# Mutating a nanobody against an acyl carrier protein

Target, an acyl carrier protein from Actinomycetes: MSPSPVVRTDAAGIADWLHGRIAAFADLAPDSFTDEARFTDLGFTSVYALVLCGEIEDTFGIEVEPNMIWDYPTVRELAAALAELP

Starting nanobody: QVQLQESGGGLVQAGGSLRLSCAASGSVTSDDAMGWYRQAPGKQREFVAISDGDETEYAGSVKGRFTISRDNAKNTVYLQMNSLEPEDTAVYYCNVLMSSRFYWGQGTQVTVSA

The site combines a hydrophobic patch on the target (F25, V47, L50, V51) with an acidic stretch (E55, E57, D58), mostly on helices. Numbering runs sequentially along each chain. All structures and binding effects here are computed estimates, untested by experiment. Each round mutates the parent sequence, meaning the best design so far, and is judged against it.

## Round 1: D52T + T56P + E57K

Problem: In the binder's CDR2, D52 grazes target V47, T56 has no stable contact, and E57 lies against target F25 and V47 while hydrogen-bonding to T45. Does D52T + T56P + E57K weaken or strengthen predicted binding?

Solution: It weakens it greatly, and the parent stays. No reliable complex emerges. Losing the T45 hydrogen bond may matter, but the three mutations cannot be separated.

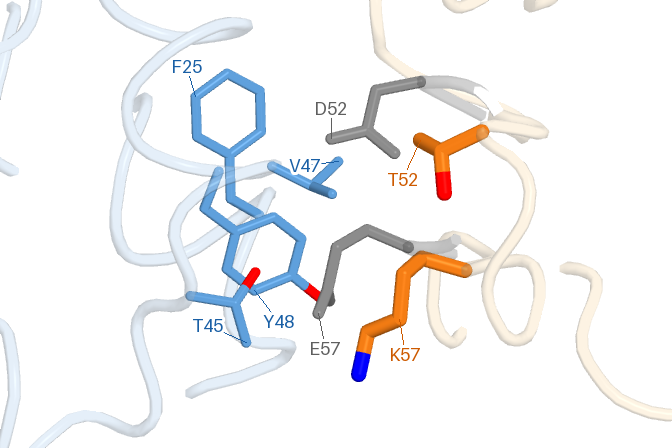
E57K and D52T near target F25, T45, V47 and Y48, with old side chains gray, new ones orange and target residues blue. Throughout, dashed lines are the polar contacts of just the one model drawn; the text follows the consensus of the predictions, so the two can differ.

## Round 2: S99R + S100T + F102P

Problem: In CDR3, S99 brushes target E63, S100 hydrogen-bonds to the target's V64 backbone, and F102 rests on target V51, G54 and E55. With S99R + S100T + F102P, would the modeled binder hold on more firmly?

Solution: Yes, more firmly, and this becomes the parent sequence. R99 forms a salt bridge with target E63, T100 settles against target C53 and P66, and P102 meets target G54, E57 and D58. Binder W104 gains a hydrogen bond to target D58. Charge pairing and a stiffer loop may both help, though no mutation can be credited alone.

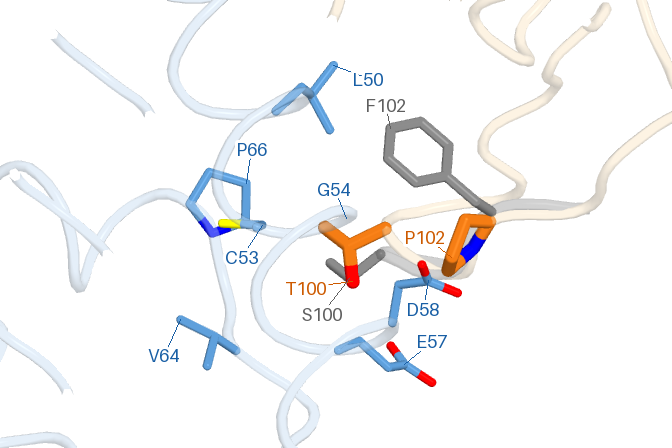
S100T and F102P beside target C53, G54, E57, D58, V64 and P66.

## Round 3: L97I

Problem: CDR3 residue L97 makes a hydrophobic contact with target L50. With L97I, is predicted binding tightened or loosened?

Solution: Loosened, and by a lot, so leucine stays. I97 still touches target L50, so the contacts do not explain the drop. Isoleucine branches closer to the backbone, which may fit this position poorly.

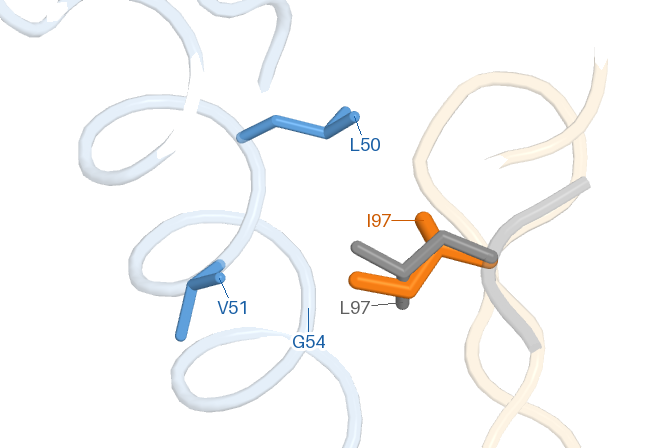
L97I beside target L50, V51 and G54.

## Round 4: P102A

Problem: P102 in CDR3 sits against target G54, E57 and D58. Is any binding benefit expected from P102A?

Solution: None. It is a major predicted liability, and proline stays. The variant finds no dependable placement. Alanine offers less surface and frees the backbone, so proline's ring probably supplies both fit and loop shape.

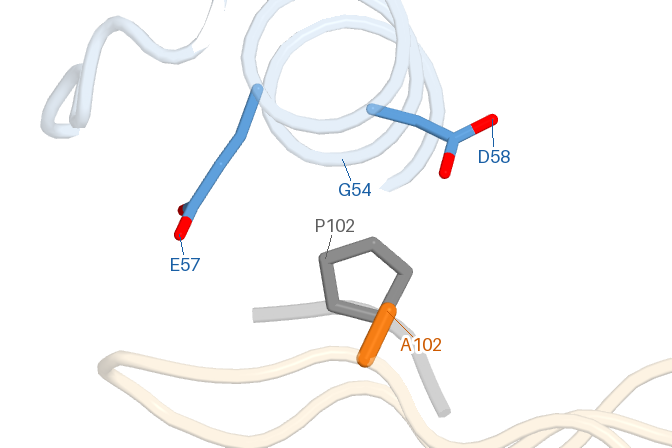
P102A overlaid on the parent's pose, near target G54, E57 and D58.

## Round 5: L97W

Problem: Binder L97 leans on target L50. Should L97W be considered a gain-of-binding variant in the model?

Solution: No, it is predicted to lose binding heavily and is dropped. No convincing complex forms. Tryptophan is hydrophobic, but its broad, rigid rings may not fit where leucine does.

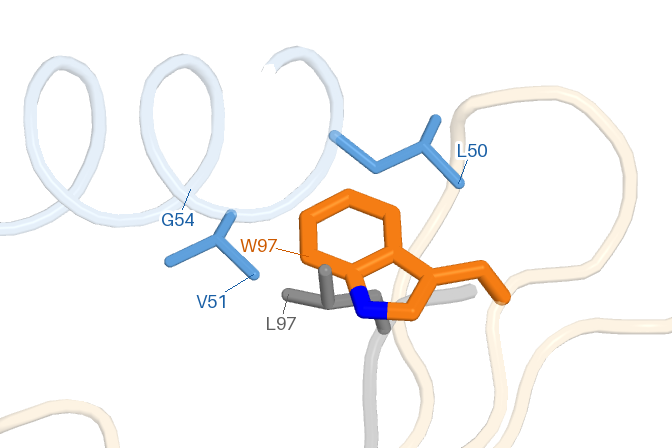
L97W near target L50, V51 and G54.

## Round 6: L97N

Problem: L97N puts an amide in place of the binder leucine touching target L50. Does it weaken or strengthen predicted binding?

Solution: It weakens it sharply, and the parent stands. The binder's placement becomes uncertain. Asparagine roughly resembles leucine in shape, but its polar end is probably a poor partner for a nonpolar surface.

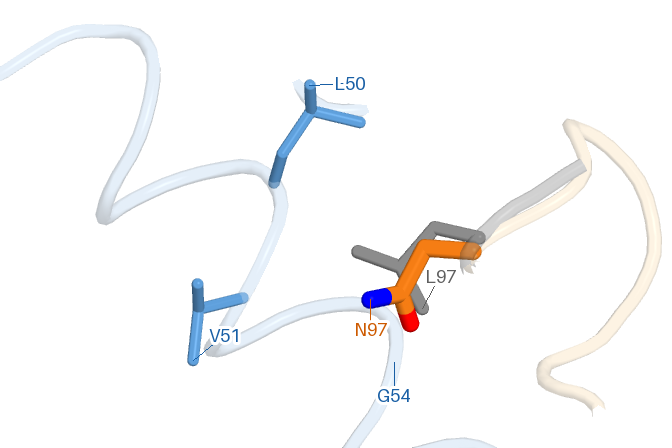
L97N superimposed on the parent's pose, with target L50, V51 and G54.

## Round 7: L97Y

Problem: L97Y brings a phenol ring to the binder's contact with target L50. Would the modeled binder hold on more firmly?

Solution: No, less firmly, so L97 remains. Y97 reaches target L50 and V51, while binder E55 and E57 pick up target V47 and Y48, respectively. However, binder E57 loses target F25, binder G60 loses its backbone hydrogen bond to F25, and P102 leaves target D58. The ring seems to be accommodated by shifting the binder off other contacts.

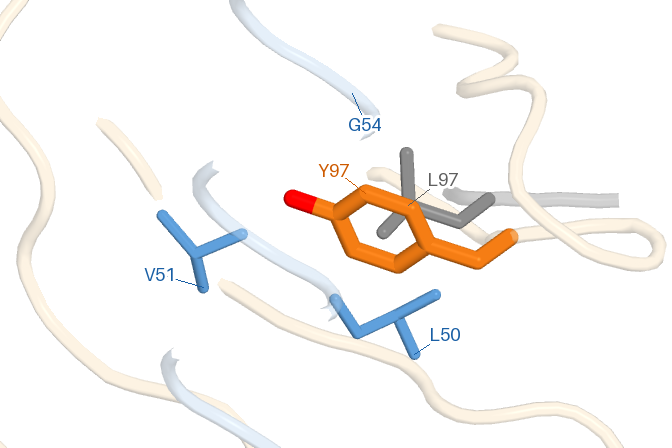
L97Y beside target L50, V51 and G54.

## Round 8: E55M + E57W + T100S

Problem: Binder E55 hydrogen-bonds to target S46, binder E57 contacts target F25, V47 and T45, and T100 touches target C53 and P66. With E55M + E57W + T100S, is predicted binding tightened or loosened?

Solution: Loosened severely, by the look of it, and the parent is kept. No trustworthy complex appears. Removing both CDR2 carboxylates plausibly costs their hydrogen bonds, though losing threonine's methyl group could contribute too.

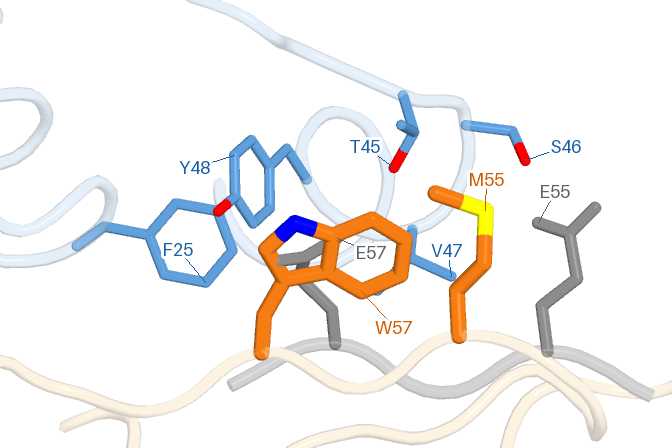
E57W and E55M near target F25, T45, S46, V47 and Y48.

## Round 9: D52N + Y58F + R101L

Problem: In the parent's CDR2, D52 rests on target V47 and Y58 skims target F25. In CDR3, R101 lies against target E57 and forms a salt bridge with it. Is any binding benefit expected from D52N + Y58F + R101L?

Solution: None. It is a predicted liability and is set aside. N52 and F58 keep their predecessors' contacts, while L101 touches target E57 but cannot pair with its charge. The missing salt bridge is a likely cause, although R101L is not tested alone.

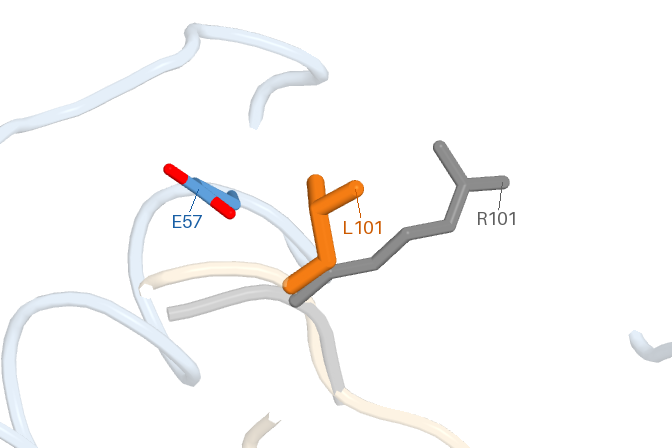
R101L beside target E57.

## Round 10: E55R + T100L + P102V

Problem: Binder E55 hydrogen-bonds to target S46, T100 meets target C53 and P66, and P102 meets target G54, E57 and D58. Should E55R + T100L + P102V be considered a gain-of-binding variant in the model?

Solution: No, the predicted loss is large, and the parent stays. There is no credible docked arrangement. Round 4 makes the loss of proline a suspect, but the reversed charge or the bulkier leucine could also hurt.

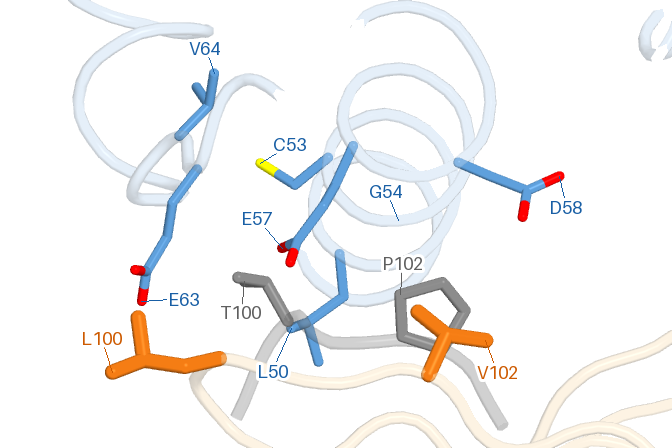
T100L and P102V overlaid on the parent's pose, near target C53, G54, E57 and D58.

## Round 11: D31I + M98I + P102R

Problem: Neither D31 in CDR1 nor M98 in CDR3 touches the target consistently, while P102 lies on target G54, E57 and D58. Does D31I + M98I + P102R weaken or strengthen predicted binding?

Solution: It weakens it greatly, and none of the mutations is kept. The complex cannot be placed reliably. Arginine might seem suited to the acidic neighbors, but proline's shape may matter more here. The other mutations could share the blame.

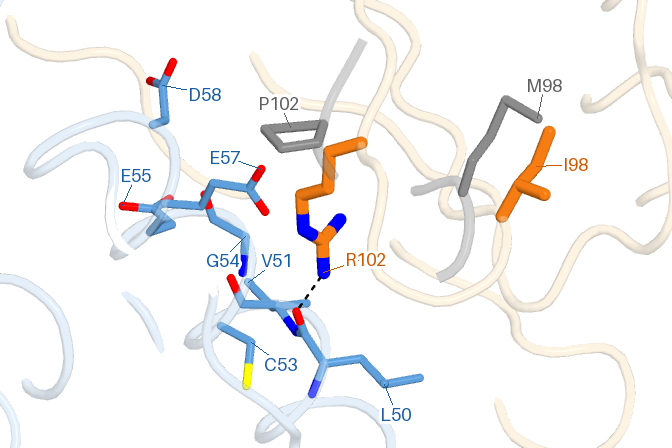
P102R and M98I near target L50, V51, G54, E57 and D58.

## Round 12: I50Y + Y58F + L97P

Problem: CDR2 residue I50 sits on target V47 and V51, Y58 grazes target F25, and L97 touches target L50. With I50Y + Y58F + L97P, would the modeled binder hold on more firmly?

Solution: No, far less firmly, so the parent remains. No well-defined complex results. Tyrosine may crowd the valines, and proline removes a leucine that has resisted every replacement, but neither effect is isolated.

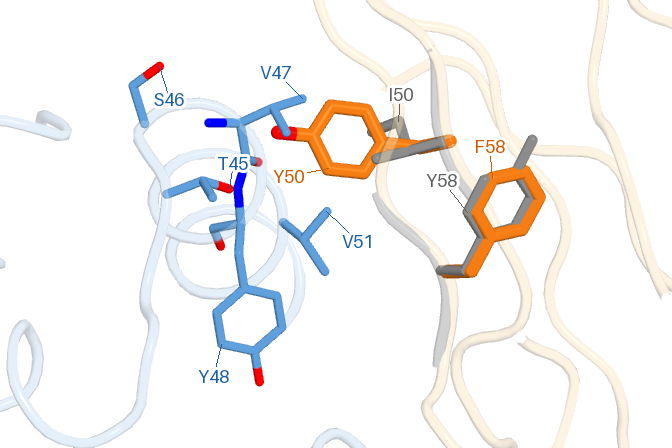
I50Y and Y58F superimposed on the parent's pose, near target V47, Y48 and V51.

## Round 13: E57R

Problem: Binder E57 lies along target F25 and V47 and hydrogen-bonds to T45. With E57R, is predicted binding tightened or loosened?

Solution: Loosened drastically, by the look of it, and glutamate stays. No reliable pose is found. Arginine is longer and cannot accept a hydrogen bond as glutamate does. Together with the lysine and tryptophan variants, this suggests a specific need for glutamate's fit and polar tip.

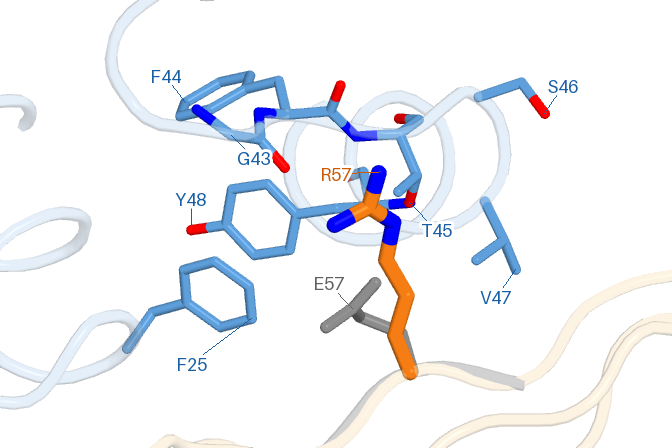
E57R overlaid on the parent's pose, near target F25, T45, S46 and V47.

## Round 14: D52H

Problem: D52 in CDR2 rests against target V47. Is any binding benefit expected from D52H?

Solution: Yes, a predicted benefit, and this becomes the parent sequence. H52 lies against target L50, binder E55 now touches target V47, and T100 gains a hydrogen bond to target E57, although P102 loses target G54. A largely neutral ring probably suits this hydrophobic patch better than a carboxylate. Removing the charge may not suffice, since the variants carrying threonine or asparagine here, alongside other mutations, fare worse.

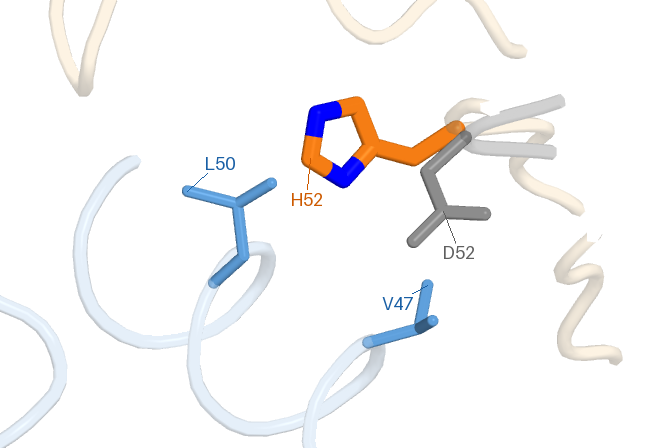
D52H beside target V47 and L50.

## Round 15: P102D

Problem: Binder P102 now contacts target E57 and D58. Should P102D be considered a gain-of-binding variant in the model?

Solution: No, it is predicted to lose binding badly, and proline is retained. The binder has no dependable placement. As with the other replacements, losing the ring may disturb the loop, and aspartate probably adds repulsion from its acidic neighbors.

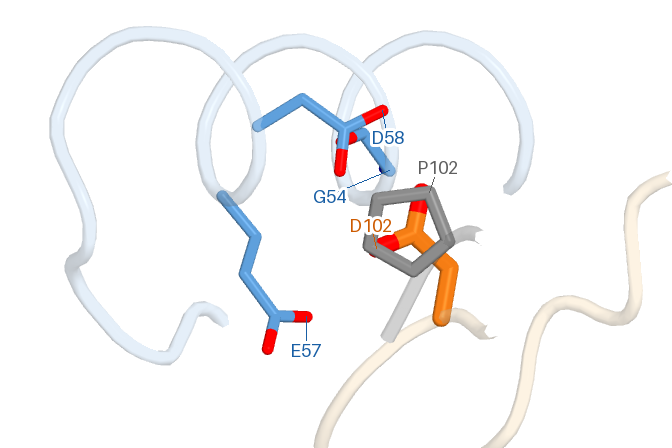
P102D near target G54, E57 and D58.

## Round 16: D31N + G53L + Y58R

Problem: D31 in CDR1 and G53 in CDR2 make no lasting target contact, and Y58 only brushes target F25. Does D31N + G53L + Y58R weaken or strengthen predicted binding?

Solution: It strengthens it, and all three mutations are kept. N31 and L53 still have no lasting contact, and R58 merely skims target F25, so the contacts do not explain the gain. A more positive binder may suit this acidic target, but that is conjecture.

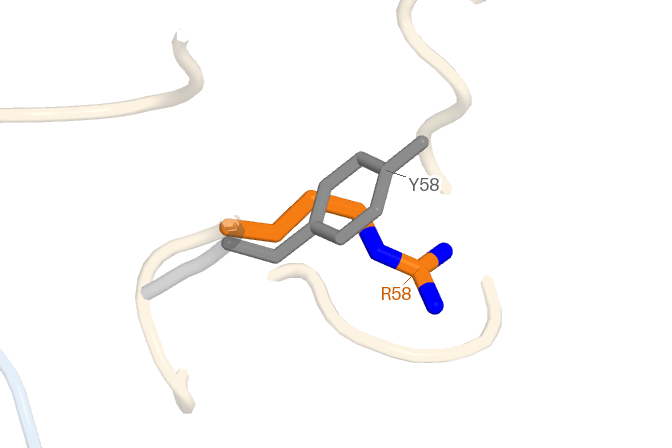
Y58R, with no target residue close enough to be drawn.

## The resulting design

The best design overall comes from round 16 and carries D31N + D52H + G53L + Y58R + S99R + S100T + F102P. It is predicted to bind far better than the starting nanobody, with a confidently modeled interface.

Final sequence: QVQLQESGGGLVQAGGSLRLSCAASGSVTSNDAMGWYRQAPGKQREFVAISHLDETERAGSVKGRFTISRDNAKNTVYLQMNSLEPEDTAVYYCNVLMRTRPYWGQGTQVTVSA

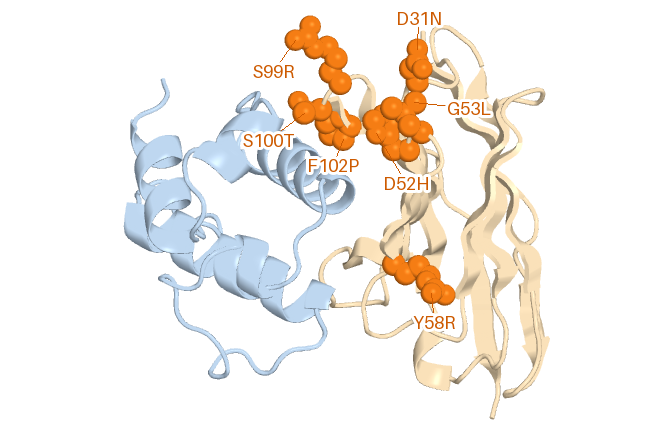
The whole final complex, with the target pale blue, the binder pale orange and side chains that differ from the start as orange spheres.

## What this target wants from a binder

On the hydrophobic patch, the predictions favor a close fit. Binder L97 and H52 cover target L50, I50 meets target V51, and framework F47 meets target F25 and V51. Glutamate is favored at binder position 57, where it lies along target F25 and V47 and hydrogen-bonds to T45, while binder G60 holds the F25 backbone.

Along the acidic stretch, they favor arginines and hydrogen-bond donors. Binder R101 and T100 engage target E57, framework R45 and W104 engage target D58, and framework Y37 bonds to target E55. Proline is favored at binder position 102, against target E57 and D58. The R99 salt bridge from round 2 is not among the final contacts, so it looks less central.

The predictions argue against replacing binder L97, even with isoleucine, against trading P102 for a small or charged residue, and against a positive charge at binder position 57. More tentatively, they discourage giving up the charge of binder R101.